Design review of a nanobody against a HigA family antitoxin

The surface covered by this nanobody lay across two helical stretches and the adjoining loops of its target, a HigA family addiction module antitoxin from Mycobacteriaceae. It mixed aromatic and other nonpolar side chains with acidic and basic ones.

Target sequence: MKGAADRTAHTSVSPGEHLDADFLQARGISRYQLAKAIGADTRRISLIVDGDRKITVETGLRMSRALGVDDMYWIECQARYDAEKLREELGAELDAIERIEGRSE

Starting nanobody sequence: EVQLVESGGGVVQPGGSLRLSCAASGFTVSGVDLYWYRQAAGIERELIASILGDDLARYVDSVKGRFTISRDNSENTMYLQMNSLRAEDTGLYYCATYRRVRGTLVQVWGQGTLVTVSS

Predicted structure:
């Protein structure tokens, strides 16, 4: 059974997909080169690209310097992606949270 | 058909400005991650700016502070305002977006618009 093609353009690309497509492949940078530059093993880079490992704050800072983007680039990319996924998963639960009202007399 | 068409390229002097347009058809730009790339002679195509679906703009260091990416949903168009242009900004500028076709990430590109900064 085949699902229908998504008619709405996807609003986000995973951090690993973005890293691989727009930095590594686009610039001819190997996973080994990036790993060496940031002091990580190549397996960590491969797991990030495949979506099996998150970009940590430290790795994000190192990757930003190695790839010539703002220090917060990868940190925010990962955080935004995680938040989007959790909003999809928790939707109704988040909507049920009532705002805390401060006391004023 | 999903299609992107760049325009606004031309010849400018160093320090000059240009505004590039990326007109989309076959999809609505609202809520879509969109990208600008450039390709100089003898160099691989490089990402220079992106605008996420919530209008968060991101830049690589080489253009930050000089280029501004924006989106106009009413015109279904993305823009790249380029200021303080330098000789190294010369190249073919492309806009692009990602789509998923049966789970496979596919990139849709425009034909490019040429920017020449004379020096």
């Amino acid at each position: 059974m085949k699902g229908a093609a998504d008619r709405t353009a996807h609003t986000s690309v995973s951090p690993g997909e973005h890293l691989d497509a727009d930095f590594l492949q686009a610039r001819g940078i190997s996973r080994y080169q990036l790993a060496k530059a940031i002091g990580a093993d190549t397996r960590r880079i491969s797991l990030i690209v495949d979506g099996d490992r998150k970009i940590t704050v430290e790795t994000g800072l190192r990757m930003s310097r190695a790839l010539g983007v703002d220090d917060m680039y990868w940190i925010e990319c990962q955080a935004r992606y995680d938040a989007e996924k959790l909003r999809e998963e928790l939707g109704a639960e988040l909507d049920a949270i009532e705002r805390i009202e401060g006391r004023s007399e | 058909e999903v299609q992107l068409v760049e325009s606004g390229g031309g010849v400018v002097q160093p320090g000059g400005s240009l505004r590039l347009s990326c007109a989309a058809s076959g999809f609505t730009v609202s809520g879509v991650d969109l990208y600008w790339y450039r390709q100089a002679a003898g160099i691989e195509r490089e990402l220079i700016a992106s605008i996420l679906g919530d209008d968060l703009a991101r830049y690589v260091d080489s253009v930050k502070g000089r280029f501004t990416i924006s989106r106009d949903n009413s015109e279904n168009t993305m823009y790249l305002q380029m200021n303080s242009l330098r000789a190294e900004d010369t190249g073919l500028y492309y806009c692009a977006t990602y789509r998923r076709v049966r789970g496979t990430l596919v990139q849709v590109w425009g034909q490019g618009t040429l920017v020449t900064v004379s020096s």

One part of the site ran from target Ala9 to Gly28 and included Val13, Glu17, His18, Asp22 and Phe23. The other ran from Gly68 to Arg80 and included Asp70, Tyr73, Glu76 and Cys77. Numbering was sequential along each chain and followed no antibody scheme. All structures and binding effects described here were computed, and none was measured. Each variant was made from the current lead, the best design up to that point, and compared with it.

Variant 1. Binder Arg100, in CDR3, was changed to Asn. The starting design could not be placed reliably on the target, so the arginine had no known partners. The substitution was predicted to impair binding and was dropped. The variant's placement was also uncertain, leaving no contacts to explain the result.

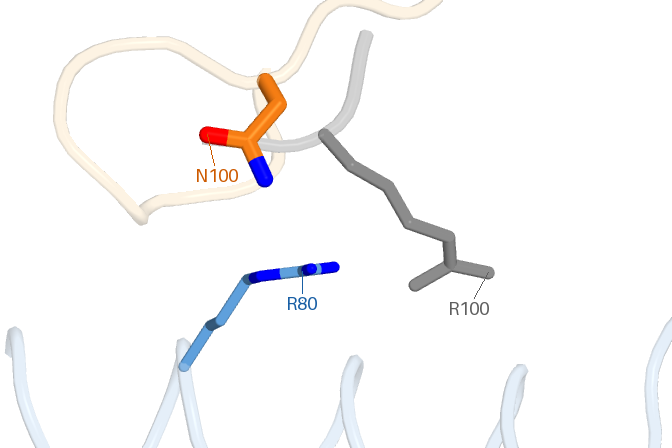
Binder Arg100 to Asn is overlaid near target Arg80, with the old side chain in gray, the new one in orange and the target residue in blue. Only one of the repeated predictions is pictured each time, with dashes for its possible hydrogen bonds; the text follows the consensus of the predictions, so the two can differ.

Variant 2. Binder Arg58, a CDR2 residue whose contacts were likewise unknown, was changed to Thr. Given this substitution, the binder was predicted to bind worse, and the starting design remained the lead. No dependable binding geometry emerged, but removing the positive charge was evidently not enough to help.

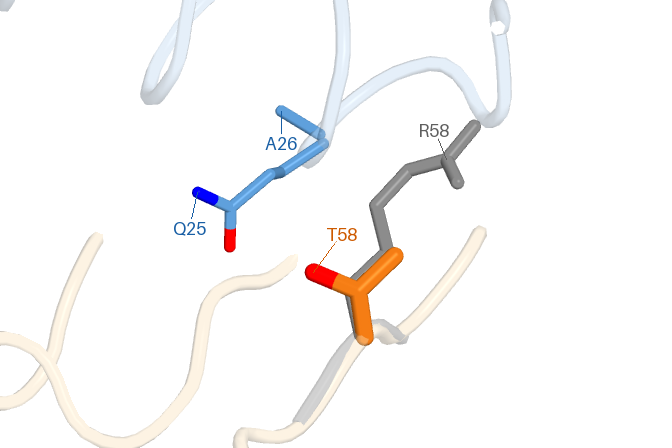
Binder Arg58 to Thr is shown in an overlay with target Gln25 and Ala26.

Variant 3. Two CDR2 substitutions were made together, Gly53 to His and Arg58 to Phe, at positions with no established contacts. With both in place, the modelled binder appeared to underperform the current lead, and neither was kept. The complex remained ill defined, and the loss could not be assigned to either new ring.

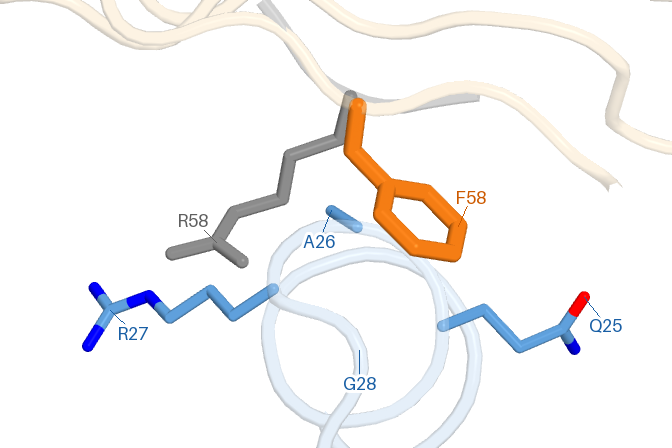
Binder Arg58 to Phe is overlaid beside target Gln25, Ala26, Arg27 and Gly28.

Variant 4. Binder Leu105, in CDR3, was changed to Tyr. What the leucine touched could not be determined. With tyrosine present, the binder's hold on the target was expected to loosen, so leucine stayed. The structure was too uncertain to suggest why.

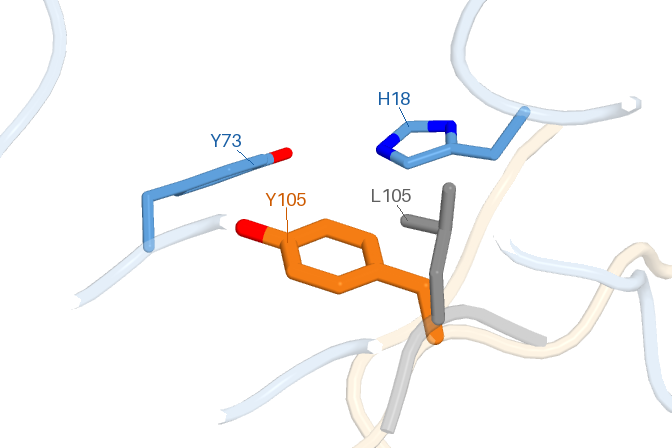
Binder Leu105 to Tyr is shown in an overlay with target His18 and Tyr73.

Variant 5. Binder Arg58, still without identifiable partners, was changed to Asn. Predicted binding was weaker than for the current lead, and the substitution was set aside. Like threonine, this small polar side chain left the binder without a well-defined position on the target.

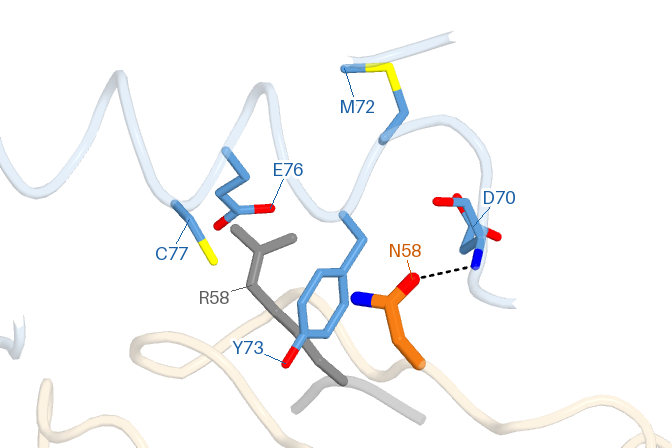
Binder Arg58 to Asn is shown with target Asp70, Met72, Tyr73, Glu76 and Cys77.

Variant 6. Gly31 to Leu in CDR1 was paired with Asp54 to Ile in CDR2. Neither original residue had contacts that could be trusted. Compared with the current lead, the binder carrying the pair showed a computed loss of affinity and was discarded. Its placement stayed unresolved, and the effects of the two nonpolar side chains could not be separated.

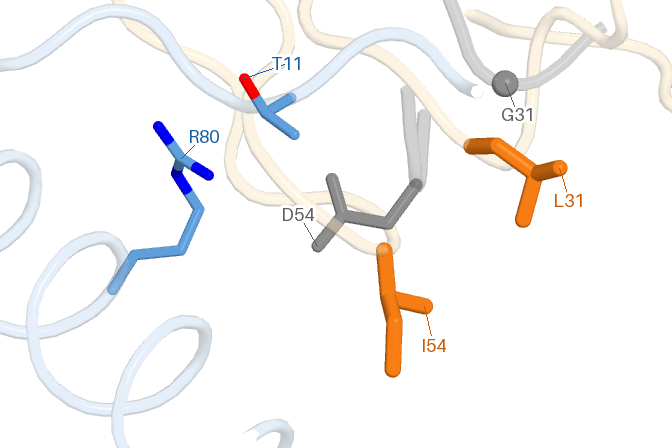
Binder Asp54 to Ile and Gly31 to Leu are shown with target Thr11 and Arg80.

Variant 7. Binder Arg58, its contacts still unknown, was changed to Leu. This substitution was predicted to improve binding greatly, and the variant became the current lead. The binder now took up a defined position, with Leu58 resting against target Tyr73 and Glu76. A medium-sized nonpolar side chain probably suited the tyrosine ring and the carbon stem of the glutamate better than arginine, threonine or asparagine had.

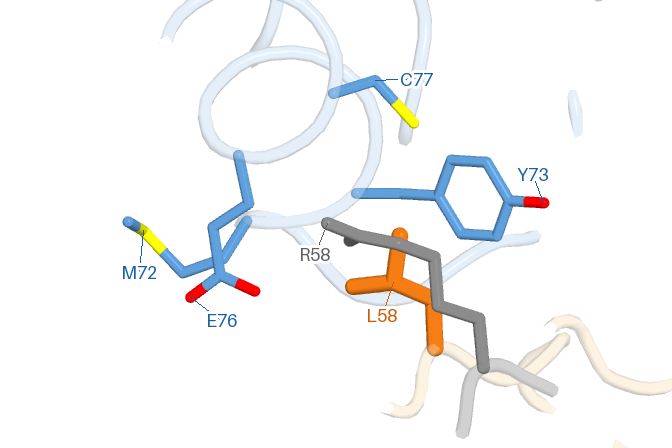
Binder Arg58 to Leu is shown with target Met72, Tyr73, Glu76 and Cys77.

Variant 8. Leu56 to Val in CDR2 was combined with Arg100 to Leu in CDR3. In the lead, Leu56 lay against target Glu76, and Arg100 formed a salt bridge with target Glu17. Given both substitutions, the binder was expected to bind far worse, and neither was carried forward. It could no longer be placed reliably. Loss of the charge pair, the shorter reach of valine, or both may have been responsible.

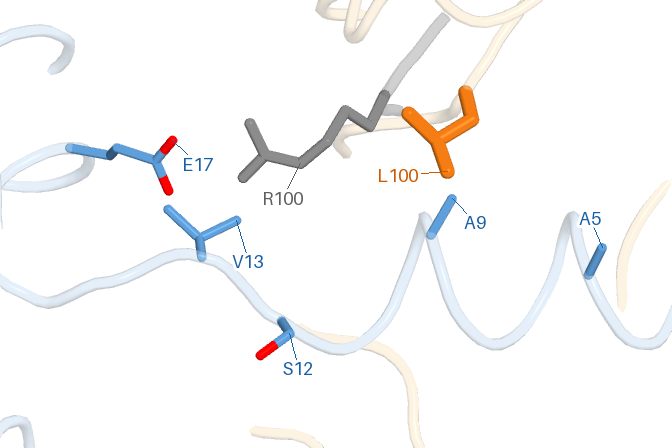
Binder Arg100 to Leu is overlaid beside target Ala5, Ala9, Ser12, Val13 and Glu17.

Variant 9. Binder Arg100, the salt-bridge partner of target Glu17, was changed to Tyr. In the prediction, this binder fell far short of the current lead, so arginine was retained. The binding geometry again became uncertain. Because this substitution stood alone, it suggested more directly that a long, positive side chain was needed opposite Glu17.

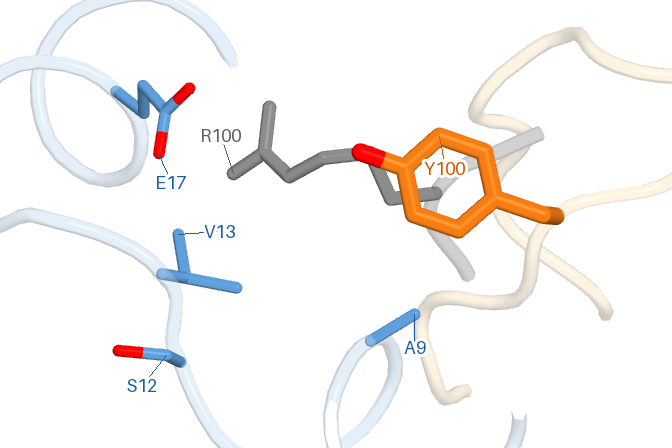
Binder Arg100 to Tyr is overlaid beside target Ala9, Ser12, Val13 and Glu17.

Variant 10. Binder Gly53, which only grazed target Arg80, was changed to Gln. With glutamine present, the binder's hold was predicted to stay about the same, and the lead kept its glycine. Gln53 brushed target Ser12, Arg80, Glu84 and Arg87, while a salt bridge between binder Asp33 and target Arg80 disappeared. Either these changes offset each other or none mattered much.

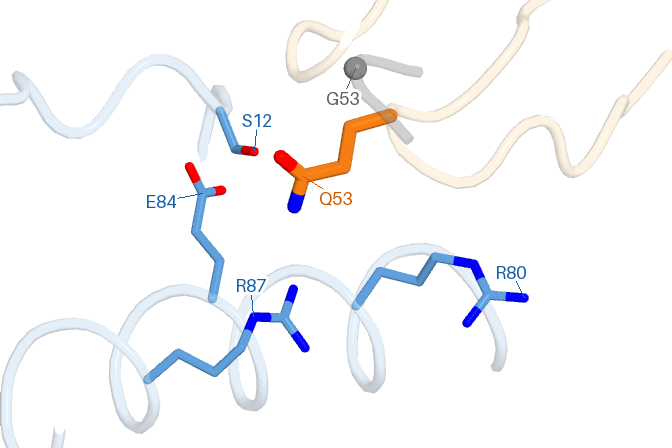
Binder Gly53 to Gln is shown with target Ser12, Arg80, Glu84 and Arg87.

Variant 11. Binder Leu58, which sat against target Tyr73 and Glu76, was changed to Asp. Computed binding was far weaker than for the current lead, and the substitution was rejected. No reliable contacts could be assigned. Aspartate probably gave up the nonpolar packing while bringing a negative charge close to Glu76.

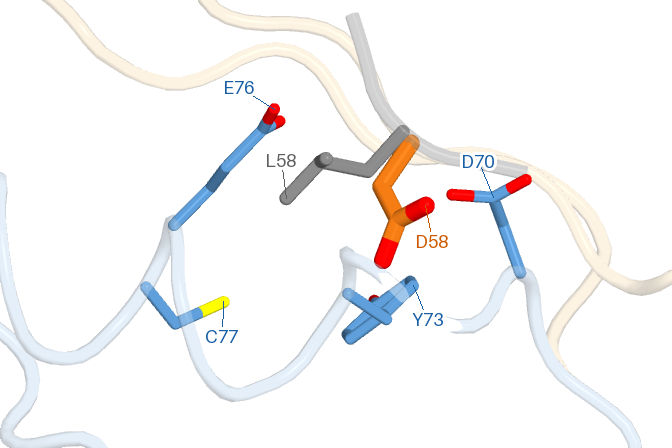
Binder Leu58 to Asp is overlaid beside target Asp70, Tyr73, Glu76 and Cys77.

Variant 12. The same binder Leu58, in contact with target Tyr73 and Glu76, was changed to Ile. Against the current lead, this binder showed a large predicted loss of affinity, and leucine stayed. The complex lost its defined arrangement even though the two residues are isomers. Shape therefore seemed to matter as well as nonpolar character: isoleucine branches next to the backbone, as threonine does, and may not have fitted the same space.

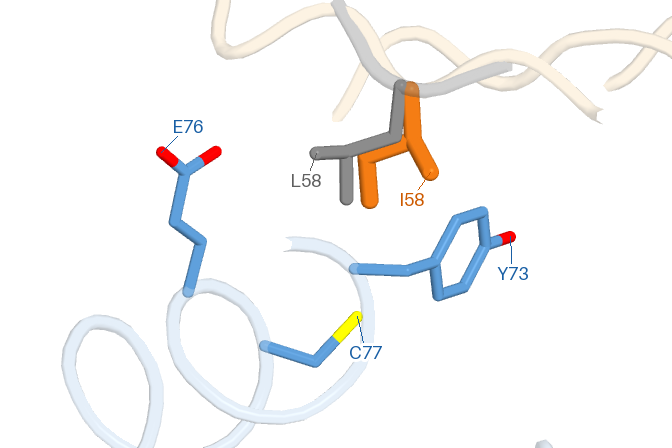
Binder Leu58 to Ile is overlaid beside target Tyr73, Glu76 and Cys77.

Variant 13. Binder Gly31, which made no consistent contact with the target, was changed to Ser. The substitution had essentially no effect on modelled binding and was not adopted. Serine made only glancing contact with target His10, consistent with a position at the rim of the interface.

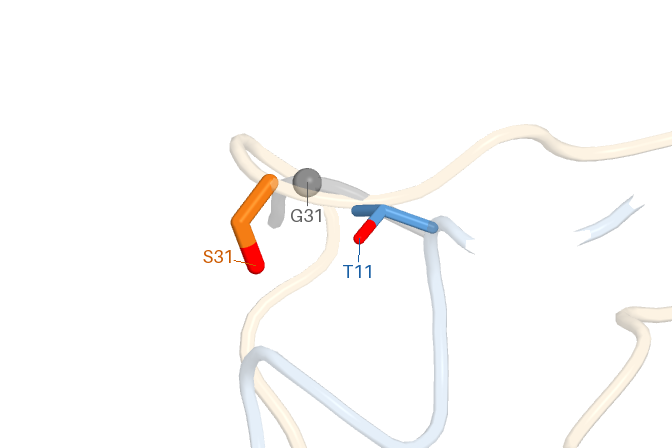
Binder Gly31 to Ser is shown with target Thr11.

Variant 14. Binder Leu52, a CDR2 residue lying against target Arg80, was changed to Phe. Given this substitution, the binder was expected to bind better, and it became the current lead, carrying both Phe52 and Leu58. The ring kept the contact with Arg80 and also reached target Cys77. Its broad, flat face probably covered more of the helix, and aromatic rings generally pair well with arginine.

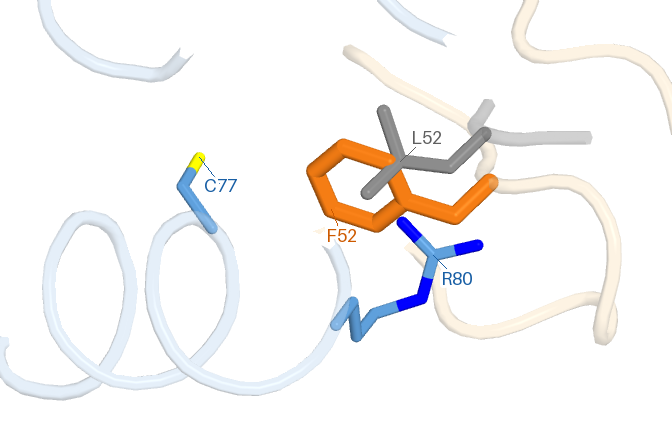
Binder Leu52 to Phe is shown with target Cys77 and Arg80.

Variant 15. Two CDR3 substitutions were made together, Tyr98 to His and Leu105 to Val. Tyr98 had touched target Val13 and hydrogen-bonded to target Asp22, while Leu105 had rested on target Val13 and Glu17. With both in place, the modelled binder appeared to outbind the current lead by a wide margin, and replaced it. His98 kept the tyrosine's interactions and also packed against Asp22, and Val105 kept both of the leucine's partners. Elsewhere, binder Phe52 reached target His18, binder Leu58 reached target Cys77, and binder Asp61 gained a hydrogen bond to the backbone of target Asp70. One hydrogen bond from the backbone of binder Tyr59 to Asp70 was lost. The smaller side chains may have let the whole binder settle closer, although neither substitution could be credited alone.

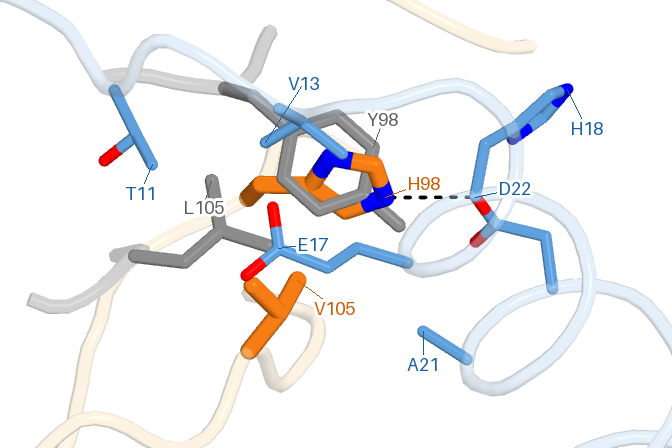
Binder Tyr98 to His and Leu105 to Val are shown with target Thr11, Val13, Glu17, His18, Ala21 and Asp22.

Variant 16. Binder His98, which fitted against target Val13 and Asp22 and hydrogen-bonded to the latter, was changed to Lys. With lysine present, the binder's hold was predicted to loosen sharply, so histidine was kept. Lys98 still touched Val13 and formed a salt bridge with Asp22, but no longer packed against that aspartate. Binder Phe52 lost target His18, and binder Val105 lost target Glu17. A close fit apparently counted for more than the new charge pair, even though the like charges of binder Asp61 and target Asp70 had also moved apart.

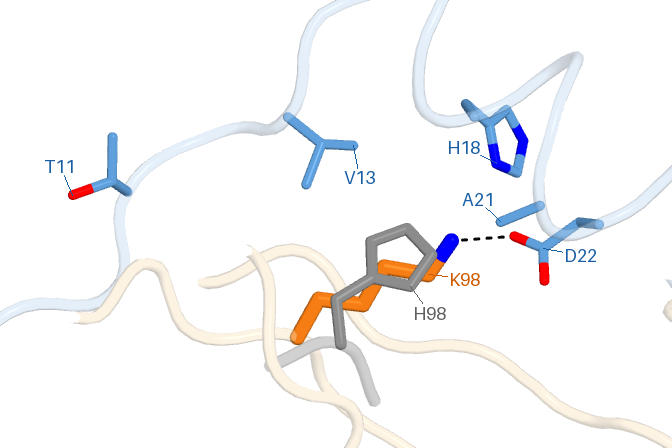
Binder His98 to Lys is shown with target Thr11, Val13, His18, Ala21 and Asp22.

Variant 17. Tyr59 to Lys in CDR2 was combined with Val105 to Met in CDR3. Tyr59 had shared a main-chain hydrogen bond with target Asp70, and Val105 had contacted target Val13 and Glu17. Predicted binding was far weaker than for the current lead, and both substitutions were dropped. Lys59 only skimmed target Val69, Asp70 and Tyr73, and Met105 kept Val13 alone. Binder Leu47, Leu56 and Leu58 lost their packing with target Asp22, Arg80 and Glu76 respectively, although binder Asp33 gained a salt bridge with Arg80. These scattered losses suggested that the binder had shifted, which either substitution could have caused.

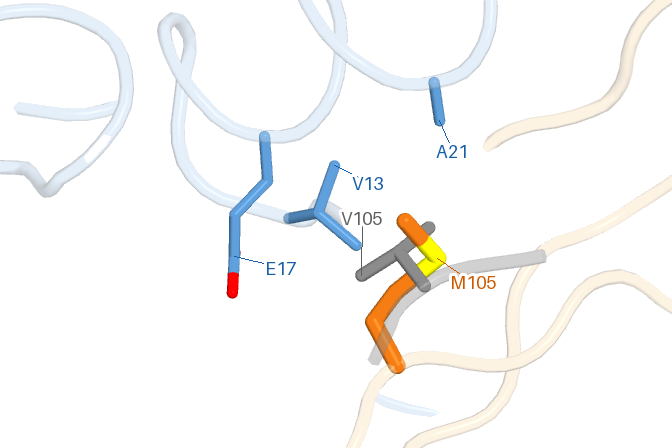
Binder Val105 to Met is shown with target Val13, Glu17 and Ala21.

The best design overall was variant 15, which carried Leu52 to Phe, Arg58 to Leu, Tyr98 to His and Leu105 to Val. It was predicted to bind far better than the starting design, and its interface was modelled with confidence.

Final nanobody sequence: EVQLVESGGGVVQPGGSLRLSCAASGFTVSGVDLYWYRQAAGIERELIASIFGDDLALYVDSVKGRFTISRDNSENTMYLQMNSLRAEDTGLYYCATHRRVRGTVVQVWGQGTLVTVSS

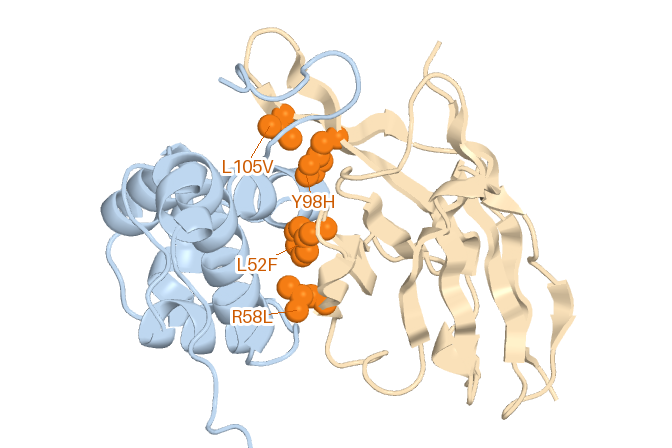
The whole final complex is shown with the target in pale blue, the binder in pale orange and the side chains that differ from the start as orange spheres.

Against the target helix bearing Tyr73, Glu76, Cys77 and Arg80, the predictions favored nonpolar CDR2 side chains of a particular shape. Leucine at binder position 58 was the clearest preference, ahead of arginine, threonine, asparagine, aspartate and even isoleucine. At position 52, the phenylalanine ring did better than leucine.

Across target Val13, Glu17 and Asp22, they favored compact His98 and Val105 as a pair in CDR3. They also favored binder Arg100, which bridged to Glu17 and hydrogen-bonded to the backbone of target Ser12.

Several other modelled contacts were never tested alone but looked worth preserving. Binder Tyr37 and Gln107 hydrogen-bonded to target Asp22, and binder Leu56 lay across target Glu76 and Arg80. Binder Asp54 and Lys64 formed salt bridges with target Arg80 and Asp70 respectively, and the backbone at binder Tyr59 and Asp61 paired with the target loop from Gly68 to Asp70.

Serine at binder position 31 and glutamine at 53 were tolerated but brought no predicted gain. The changes to avoid were replacing Leu58, removing the charge at 100 and putting lysine at 98. On this surface, the predictions favored keeping close packing across both helices over gaining a salt bridge at its expense.